Engineer: The target is a bacterial polymerase beta nucleotidyltransferase domain-containing protein: MKGSQAKILEKSRPQTSVLDYSREELVALLREKLAAHPDVVQAFLHGSVAGGRAGAWSDLDLIIVARTAEPFIERARAFFNILEIGIPADILVYTPDEFAAMRALTTGFWKGFRENHIQLV

The starting binder is a nanobody, numbered sequentially along its chain: QVQLVETGGGLVQAGGSLRLSCAASGNVFGIMLMGWYRQAPGKQRELVAAIFDAGVPNYADSVQGRFTISRDNAKNAVYLQMNSLTPEDTAVYFCNALKHNEYRRGSPDVYWGQGTQVTVSS

Modelled complex:
Amino acid sequence: MKGSQAKILEKSRPQTSVLDYSREELVALLREKLAAHPDVVQAFLHGSVAGGRAGAWSDLDLIIVARTAEPFIERARAFFNILEIGIPADILVYTPDEFAAMRALTTGFWKGFRENHIQLV
Amino acid sequence: QVQLVETGGGLVQAGGSLRLSCAASGNVFGIMLMGWYRQAPGKQRELVAAIFDAGVPNYADSVQGRFTISRDNAKNAVYLQMNSLTPEDTAVYFCNALKHNEYRRGSPDVYWGQGTQVTVSS
């Protein structure tokens, strides 16, 4: 029973899913991974997981505010220890000045962020 | 999807100036970051300057104080004013844009232009 049901479950859901954890467990795991990064000033979980609408295939959607000299498109690599949780993560990293300016925008992305997020750091 | 068209490249004497322009067309809603990378022969492509839709610029150390990036959100265009050019600035300059996907809250989609040659002669 386990073998055939496991194959069916693998096709219908990922091996490790956001749904395998309570929200509190996810927050604790994320905080543990972020603690390795002393350059982080703030960090947020947002998107469907933060809004309580996560499905089995949902990614962890993260905004990290950190002091960095790296170009924007290269910053996420420093935080790939987060992927050790086993759930795909979409990671955006802003400097404090960038985040302060960007969070005030009225675009759909930033409106969604203001409406639903969980502060991690 | 998004097409990026660069203009303004060419040949200039050392100490001179050029202004690059890049216009985005197609599905331009949600472009969050526009900028310029450059690649000299035998070298890796490197960031020159980028500017967020909120108007916050970033510059490579090698161009700080000489180059100015600006952006016109209504035209979906970005401009690079390049002053005090040296032969080390000779490269193909690529326009770059990052776009939020309205249906995904994660990593943006990345777009590149075809490039425009800048040649600085001594």

Analyst: Every structure and every change in binding described here is computed, not measured.

Engineer: The first design swaps binder His100 to Leu and Pro108 to Ala. In CDR3, these rest on target Phe109 and Leu92, respectively. What happens?

Analyst: The modelled interaction gets much weaker, with no reliable placement of the binder. Both rings may help seat the loop, though their effects can't be separated. The start remains the baseline.

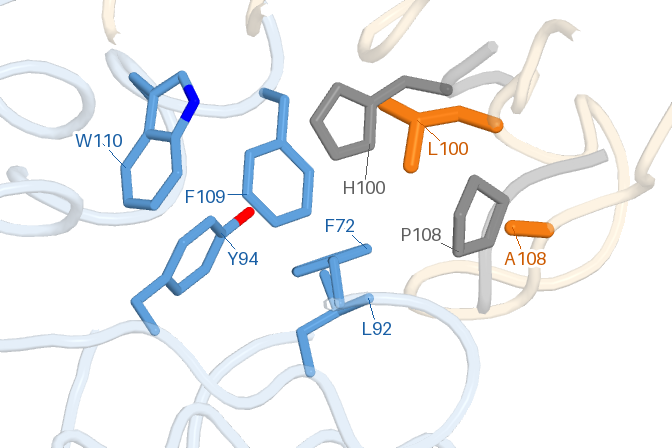
His100 to Leu and Pro108 to Ala near target Leu92 and Phe109, with old side chains gray, new ones orange and target residues blue. The close-ups each come from a single predicted structure, whose polar contacts are dashed; some don't hold up in repeat predictions, and the text doesn't count them.

Engineer: What about Phe52 to Pro, Asp53 to Glu and Ala54 to Met in CDR2? Phe52 lies against target Phe72, Tyr94, Glu98 and Met102. Asp53 grazes target Met102, Leu105 and Thr107, while Ala54 meets target Ala101, Met102 and Leu105.

Analyst: Predicted binding is far weaker, and no dependable pose emerges. Proline removes a broad aromatic contact, and methionine may crowd the target helix.

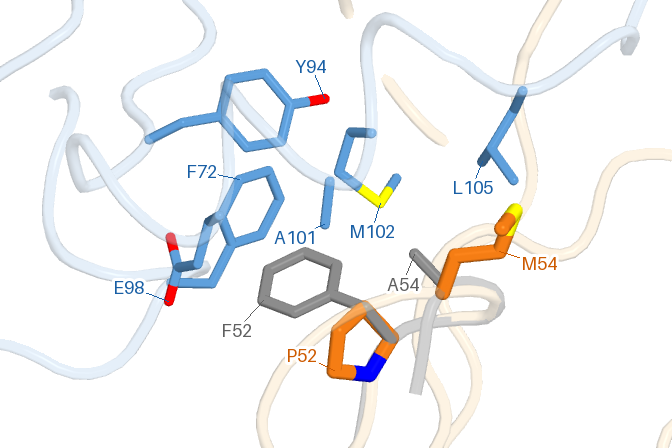
Ala54 to Met and Phe52 to Pro, overlaid on the baseline pose near target Phe72 and Met102.

Engineer: Next come binder Asn58 to Asp, Leu98 to Asp and Ser107 to Trp. Asn58 hydrogen-bonds to target Glu98, Leu98 touches target Phe72 and Ile73, and Ser107 brushes target Asp90.

Analyst: The modelled interaction weakens greatly, leaving the pose uncertain. Plausibly, one new carboxylate repels target Glu98 and the other suits its hydrophobic surroundings poorly.

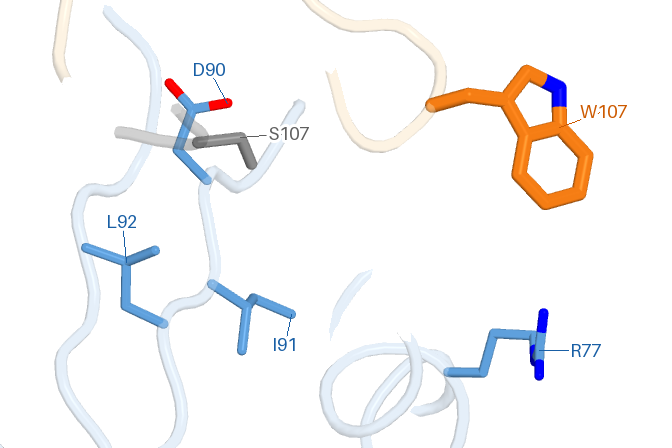
Ser107 to Trp, overlaid on the baseline pose near target Arg77 and Asp90.

Engineer: And binder Met32 to Leu, Leu98 to Ile and Pro108 to Ser? Met32, in CDR1, contacts target Phe72 and Tyr94, Leu98 meets target Phe72 and Ile73, and Pro108 meets target Leu92.

Analyst: The modelled interaction is much weaker, and the binder shifts. Leu32 meets target Leu92 and Phe109, Ile98 keeps the same partners, and Ser108 and His100 hydrogen-bond to target Asp90. Binder Asn58 loses its bond to target Glu98. The new contacts apparently don't make up for the original seating.

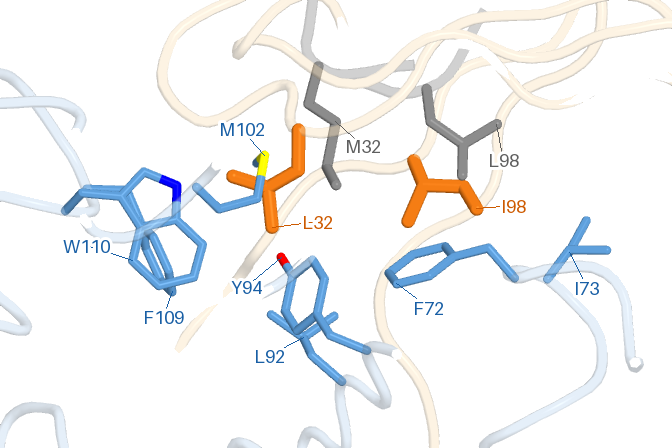
Met32 to Leu and Leu98 to Ile near target Phe72, Ile73, Leu92 and Phe109.

Engineer: Suppose the swaps are binder Asp53 to Ser, His100 to Ala and Ser107 to Ala. Asp53 skims target Met102, Leu105 and Thr107, His100 leans on target Phe109, and Ser107 grazes target Asp90.

Analyst: That gives a far weaker modelled interaction and no trustworthy pose. Losing the histidine ring is a possible cause, since the other two residues make little contact.

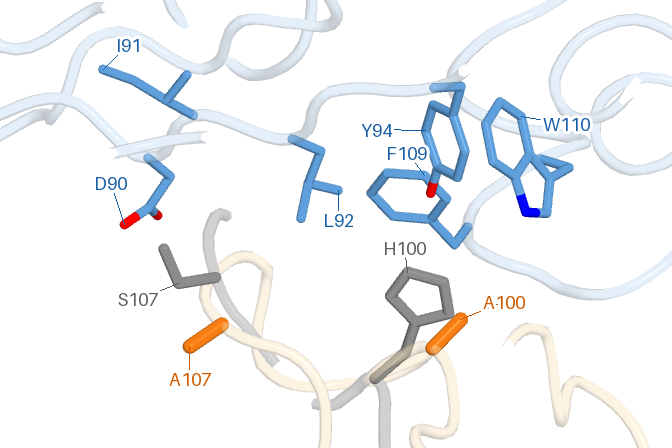
His100 to Ala and Ser107 to Ala near target Asp90 and Phe109.

Engineer: How about binder Phe52 to Trp, Arg105 to Tyr and Gly106 to Val? Phe52 sits among target Phe72, Tyr94, Glu98 and Met102. In CDR3, Arg105 touches target Gly47 and Asp61, and Gly106 just reaches target Asp90 and Leu92.

Analyst: Predicted binding weakens sharply. Without a reliable pose, contacts can't explain it, though added bulk may hinder either loop.

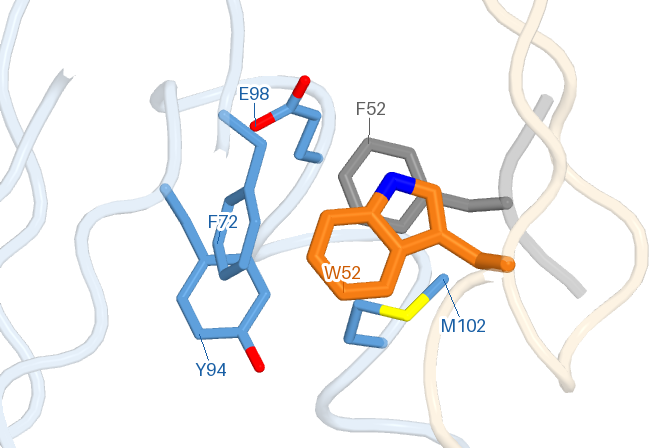
Phe52 to Trp among target Phe72, Tyr94, Glu98 and Met102.

Engineer: Now take binder Asp53 to Glu, His100 to Phe and Gly106 to Ser. Asp53 lightly touches target Met102, Leu105 and Thr107, His100 rests on target Phe109, and Gly106 brushes target Asp90 and Leu92.

Analyst: The modelled interaction gets stronger, making this the baseline. Glu53 reaches target Leu105, while Phe100 has no lasting contact. Ser106 hydrogen-bonds to target Asp90 and lies against Ile91, and binder Arg104 gains a salt bridge to target Asp59. Polar pairing with this acidic patch probably helps, but no swap is isolated.

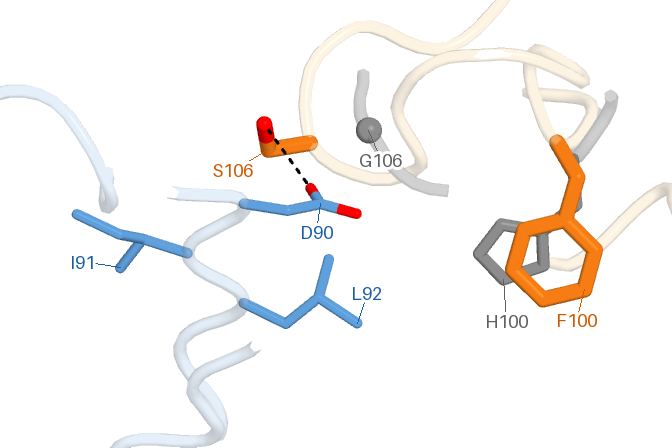
Gly106 to Ser and His100 to Phe with target Asp90, Ile91 and Leu92, the old binder overlaid on the new pose.

Engineer: From there, binder Leu98 to Ala comes with two reversals, Phe100 to His and Ser106 to Gly. Leu98 now touches target Ile73, Phe100 has no steady partner, and Ser106 engages target Asp90 and Ile91.

Analyst: Predicted binding grows stronger. Ala98 meets target Phe72, His100 regains target Phe109, and Gly106 pairs its backbone with those of target Ala89 and Ile91. Binder Tyr37 and Pro108 also gain hydrophobic contacts, perhaps because alanine leaves room. The new baseline differs from the start only by Glu53 and Ala98.

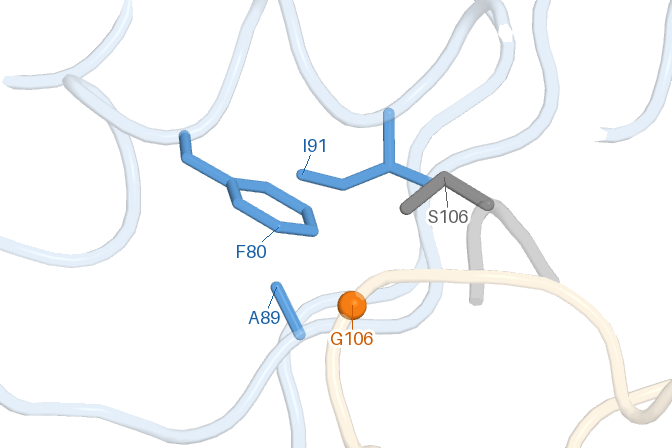
Ser106 to Gly near target Ala89 and Ile91, the old binder overlaid on the new pose.

Engineer: What of binder Phe52 to Tyr, Asn101 to His and Arg104 to Leu? Phe52 still contacts target Phe72, Tyr94, Glu98 and Met102, and the two CDR3 residues graze target Asp90.

Analyst: The modelled interaction becomes much weaker, with no settled pose. The added hydroxyl may fit poorly, or the loop may miss a positive charge near the target's acids.

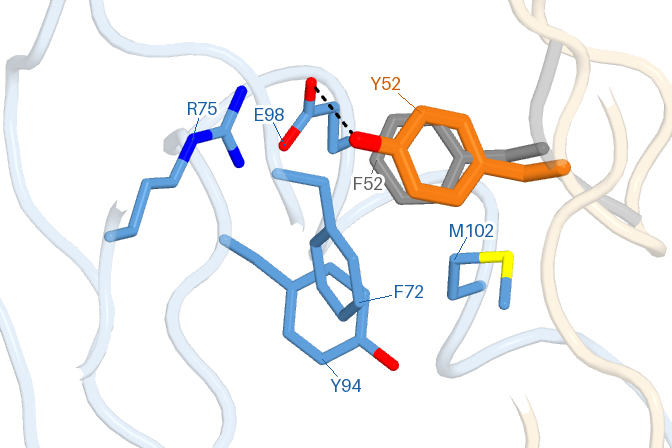
Phe52 to Tyr near target Phe72, Tyr94, Glu98 and Met102.

Engineer: And binder Ala54 to Gly with Ser107 to Tyr? Ala54 nestles against target Ala101, Met102 and Leu105, while Ser107 skims target Ala76, Phe80 and Ile91.

Analyst: Much weaker binding is predicted. Tyr107 settles against target Ala76 and Phe80, but Gly54 hardly reaches alanine's partners. Losing that methyl and loosening CDR2 may outweigh the new ring contact.

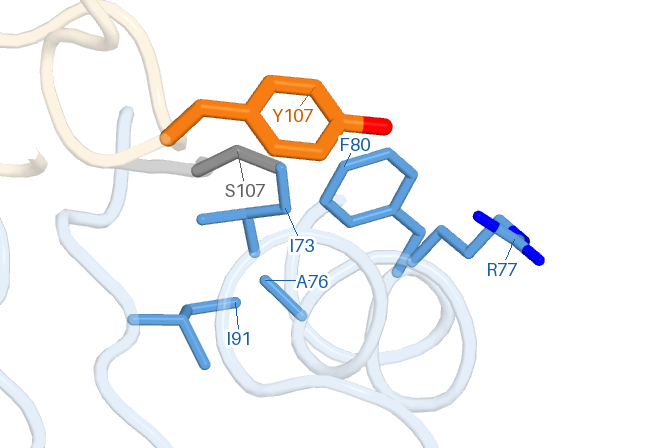
Ser107 to Tyr near target Ala76, Phe80 and Ile91.

Engineer: The next design has binder Gly106 to Ser and Pro108 to Phe. Gly106 makes backbone hydrogen bonds with target Ala89 and Ile91, and Pro108 touches target Phe72 and Leu92.

Analyst: This strengthens the modelled interaction, and both swaps join the baseline. Ser106 hydrogen-bonds to target His46 and contacts target Asp61, Asp90 and Leu92. Phe108 spans target Phe72, Ile73 and Leu92. The larger ring likely covers that hydrophobic patch better while serine suits its polar neighbours, though their shares are unknown.

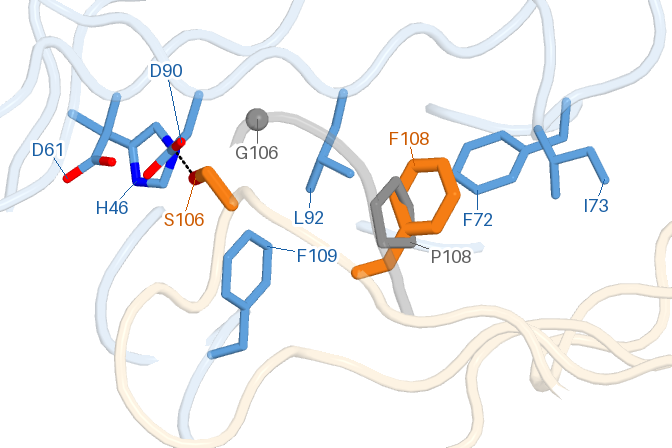
Gly106 to Ser and Pro108 to Phe near target His46, Phe72 and Leu92, the old binder overlaid on the new pose.

Engineer: Then binder Phe52 to Ile, Ser106 to Thr and Ser107 to Lys? Phe52 meets target Phe72, Tyr94, Glu98 and Met102, Ser106 bonds to target His46, and Ser107 rests on target Asp90.

Analyst: The modelled interaction gets far weaker. Ile52 loses both aromatic partners, Thr106 bonds to target Asp90 instead of His46, and Lys107 finds no stable contact. Binder His100 also leaves target Phe109. Thinner packing across both loops may be responsible.

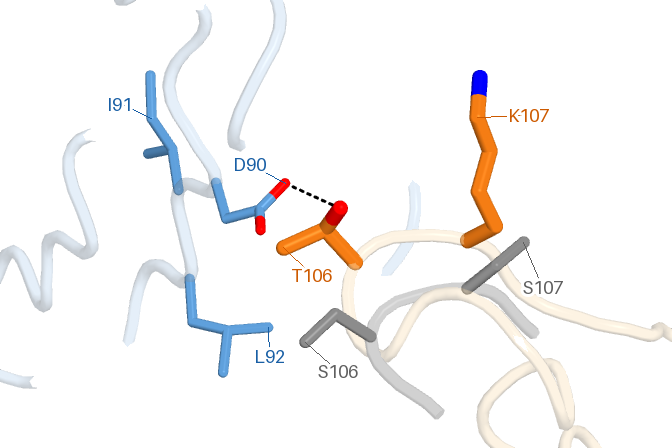
Ser106 to Thr and Ser107 to Lys near target Asp90, Ile91 and Leu92, the old binder overlaid on the new pose.

Engineer: Consider binder Asn58 to Ser, His100 to Ile and Arg104 to Lys. Asn58 bonds to target Glu98, His100 touches target Phe109, and Arg104 forms salt bridges with target Asp59 and Asp90.

Analyst: Predicted binding is weaker. Ile100 keeps its contact, but Ser58 loses the hydrogen bond, and Lys104 touches target Asp90 without either salt bridge. Serine may be too short, and lysine may not span two acids as arginine's broad head does.

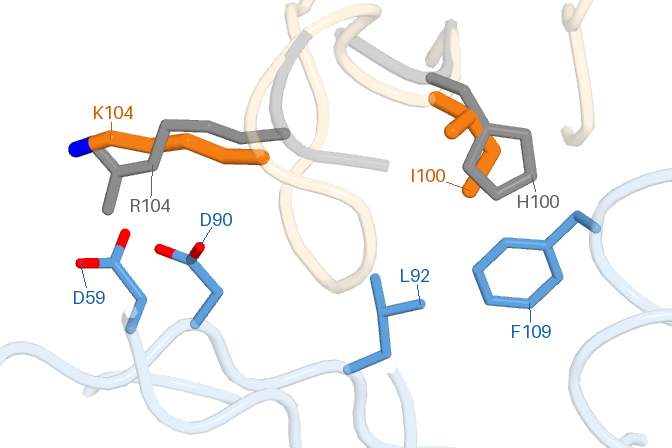
Arg104 to Lys and His100 to Ile near target Asp59, Asp90 and Phe109.

Engineer: What follows from binder Leu33 to Ile, Phe52 to Leu and Ser106 to Asp? Leu33, in CDR1, touches target Phe72. Phe52 meets that ring plus target Tyr94, Glu98 and Met102, and Ser106 bonds to target His46.

Analyst: A much weaker modelled interaction, although Ile33 and Leu52 keep those partners. Asp106 moves to target Phe80 and Ala89, perhaps repelled by the acidic patch. Binder Arg105 gains a salt bridge to target Asp90, but binder Arg104 loses its bridge to target Asp59.

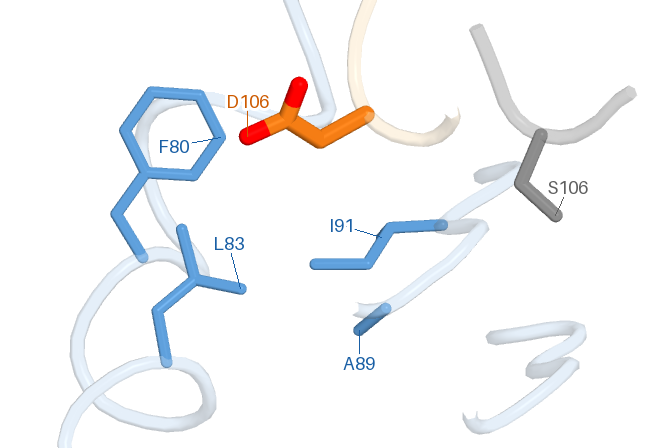
Ser106 to Asp near target Phe80 and Ala89, the old binder overlaid on the new pose.

Engineer: Within CDR2, how do Phe52 to Tyr, Val56 to Arg and Asn58 to Leu fare? Phe52 has the same four partners, Val56 grazes target Asp97, Glu98 and Ala101, and Asn58 bonds to target Glu98.

Analyst: They leave predicted binding far weaker and the pose unresolved. Leucine's side chain cannot replace asparagine's hydrogen bond. Tyr52 is again a suspect, though it is never changed alone.

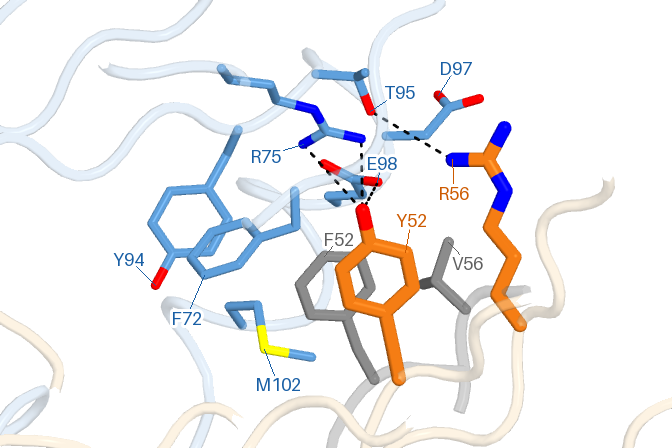
Phe52 to Tyr and Val56 to Arg near target Tyr94, Asp97 and Glu98.

Engineer: And binder Val56 to Arg, Ser106 to Lys and Val110 to Tyr? Val56 skims the target helix around Glu98, Ser106 bonds to target His46, and Val110, in CDR3, touches target Ile73.

Analyst: The modelled interaction weakens greatly, with no credible pose. Positive charges might seem suited to the nearby acids, but all three replacements are larger and may not fit.

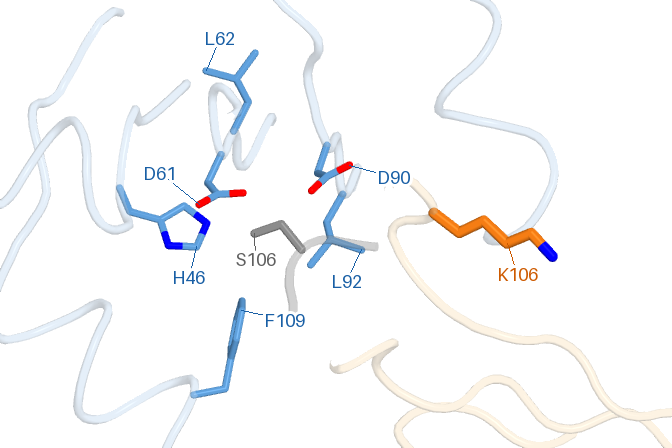
Ser106 to Lys, overlaid on the baseline pose near target His46, Asp61 and Asp90.

Engineer: What about binder Met32 to Tyr and Ala98 to Ser? Met32 lies on target Phe72, and Ala98 now only brushes target Phe72 and Ile73.

Analyst: Computed binding comes out much weaker. Tyr32 touches target Phe72 and Met102, Ser98 grazes target Ile73, and binder Arg104 loses both salt bridges. Extra bulk or polarity at the hydrophobic patch may indirectly unsettle CDR3.

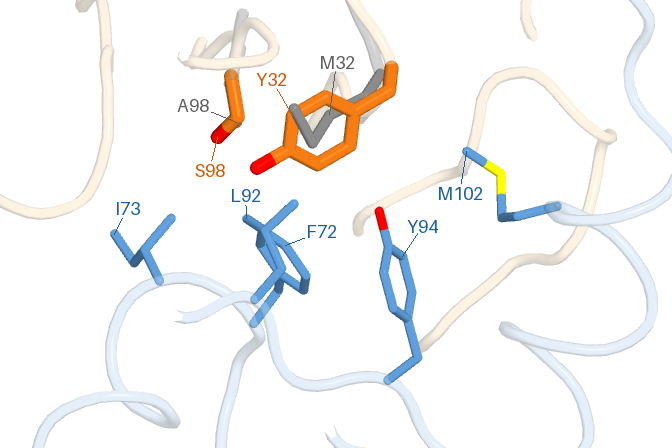
Met32 to Tyr and Ala98 to Ser near target Phe72, Ile73 and Met102.

Engineer: Take binder Phe52 to Trp, Ala54 to Leu and Asn58 to Thr. Phe52 contacts target Phe72, Tyr94, Glu98 and Met102, Ala54 meets target Ala101, Met102 and Leu105, and Asn58 bonds to target Glu98.

Analyst: The modelled interaction is far weaker. Trp52 and Leu54 retain those neighbours, while Thr58 makes no lasting contact. The lost hydrogen bond may matter, and larger side chains may fit the same partners less well.

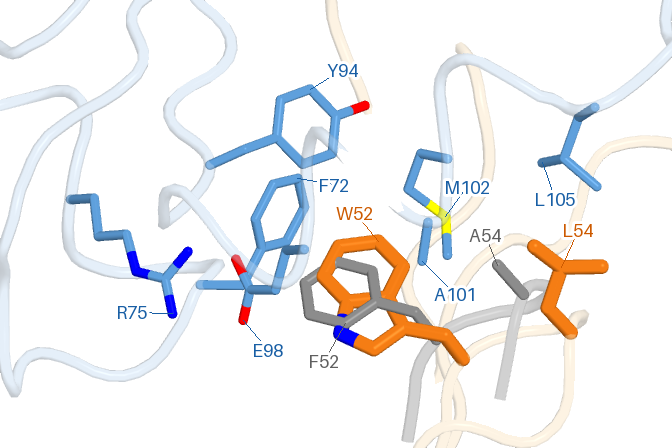
Phe52 to Trp and Ala54 to Leu near target Phe72, Tyr94, Met102 and Leu105.

Engineer: Which design is best overall?

Analyst: The baseline carrying Asp53 to Glu, Leu98 to Ala, Gly106 to Ser and Pro108 to Phe. Its modelled interaction is much stronger than the start's, and its interface is confidently predicted. Its sequence is: QVQLVETGGGLVQAGGSLRLSCAASGNVFGIMLMGWYRQAPGKQRELVAAIFEAGVPNYADSVQGRFTISRDNAKNAVYLQMNSLTPEDTAVYFCNAAKHNEYRRSSFDVYWGQGTQVTVSS

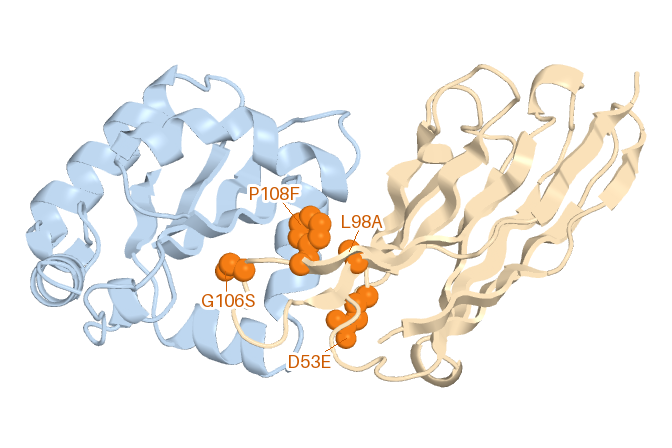
The whole final complex, with the target pale blue, the binder pale orange and side chains that differ from the start as orange spheres.

Engineer: So what does this target want from a binder?

Analyst: The predictions favor hydrophobic cover over target Phe72, Ile73 and Leu92. Binder Phe108 spans all three, supported by Met32, Leu33, Tyr37, Val110 and Trp112, with a small Ala98 alongside. At the target helix bearing Glu98 and Met102, they favor the binder's Phe52 ring, a compact Ala54 and a hydrogen-bonding Asn58, with Glu53 reaching target Leu105.

On the polar side, they favor binder Arg104 bridging target Asp59 and Asp90, and a small residue at binder position 106, here serine bonded to target His46. Binder His100 rests on target Phe109, though one improved design does without that contact.

The predictions lean against replacing binder Phe52 or Asn58, resizing Ala54, making position 98 polar, or putting bulky or charged residues at 106. Each of those swaps comes bundled with others, so these cautions are inferences from recurring patterns.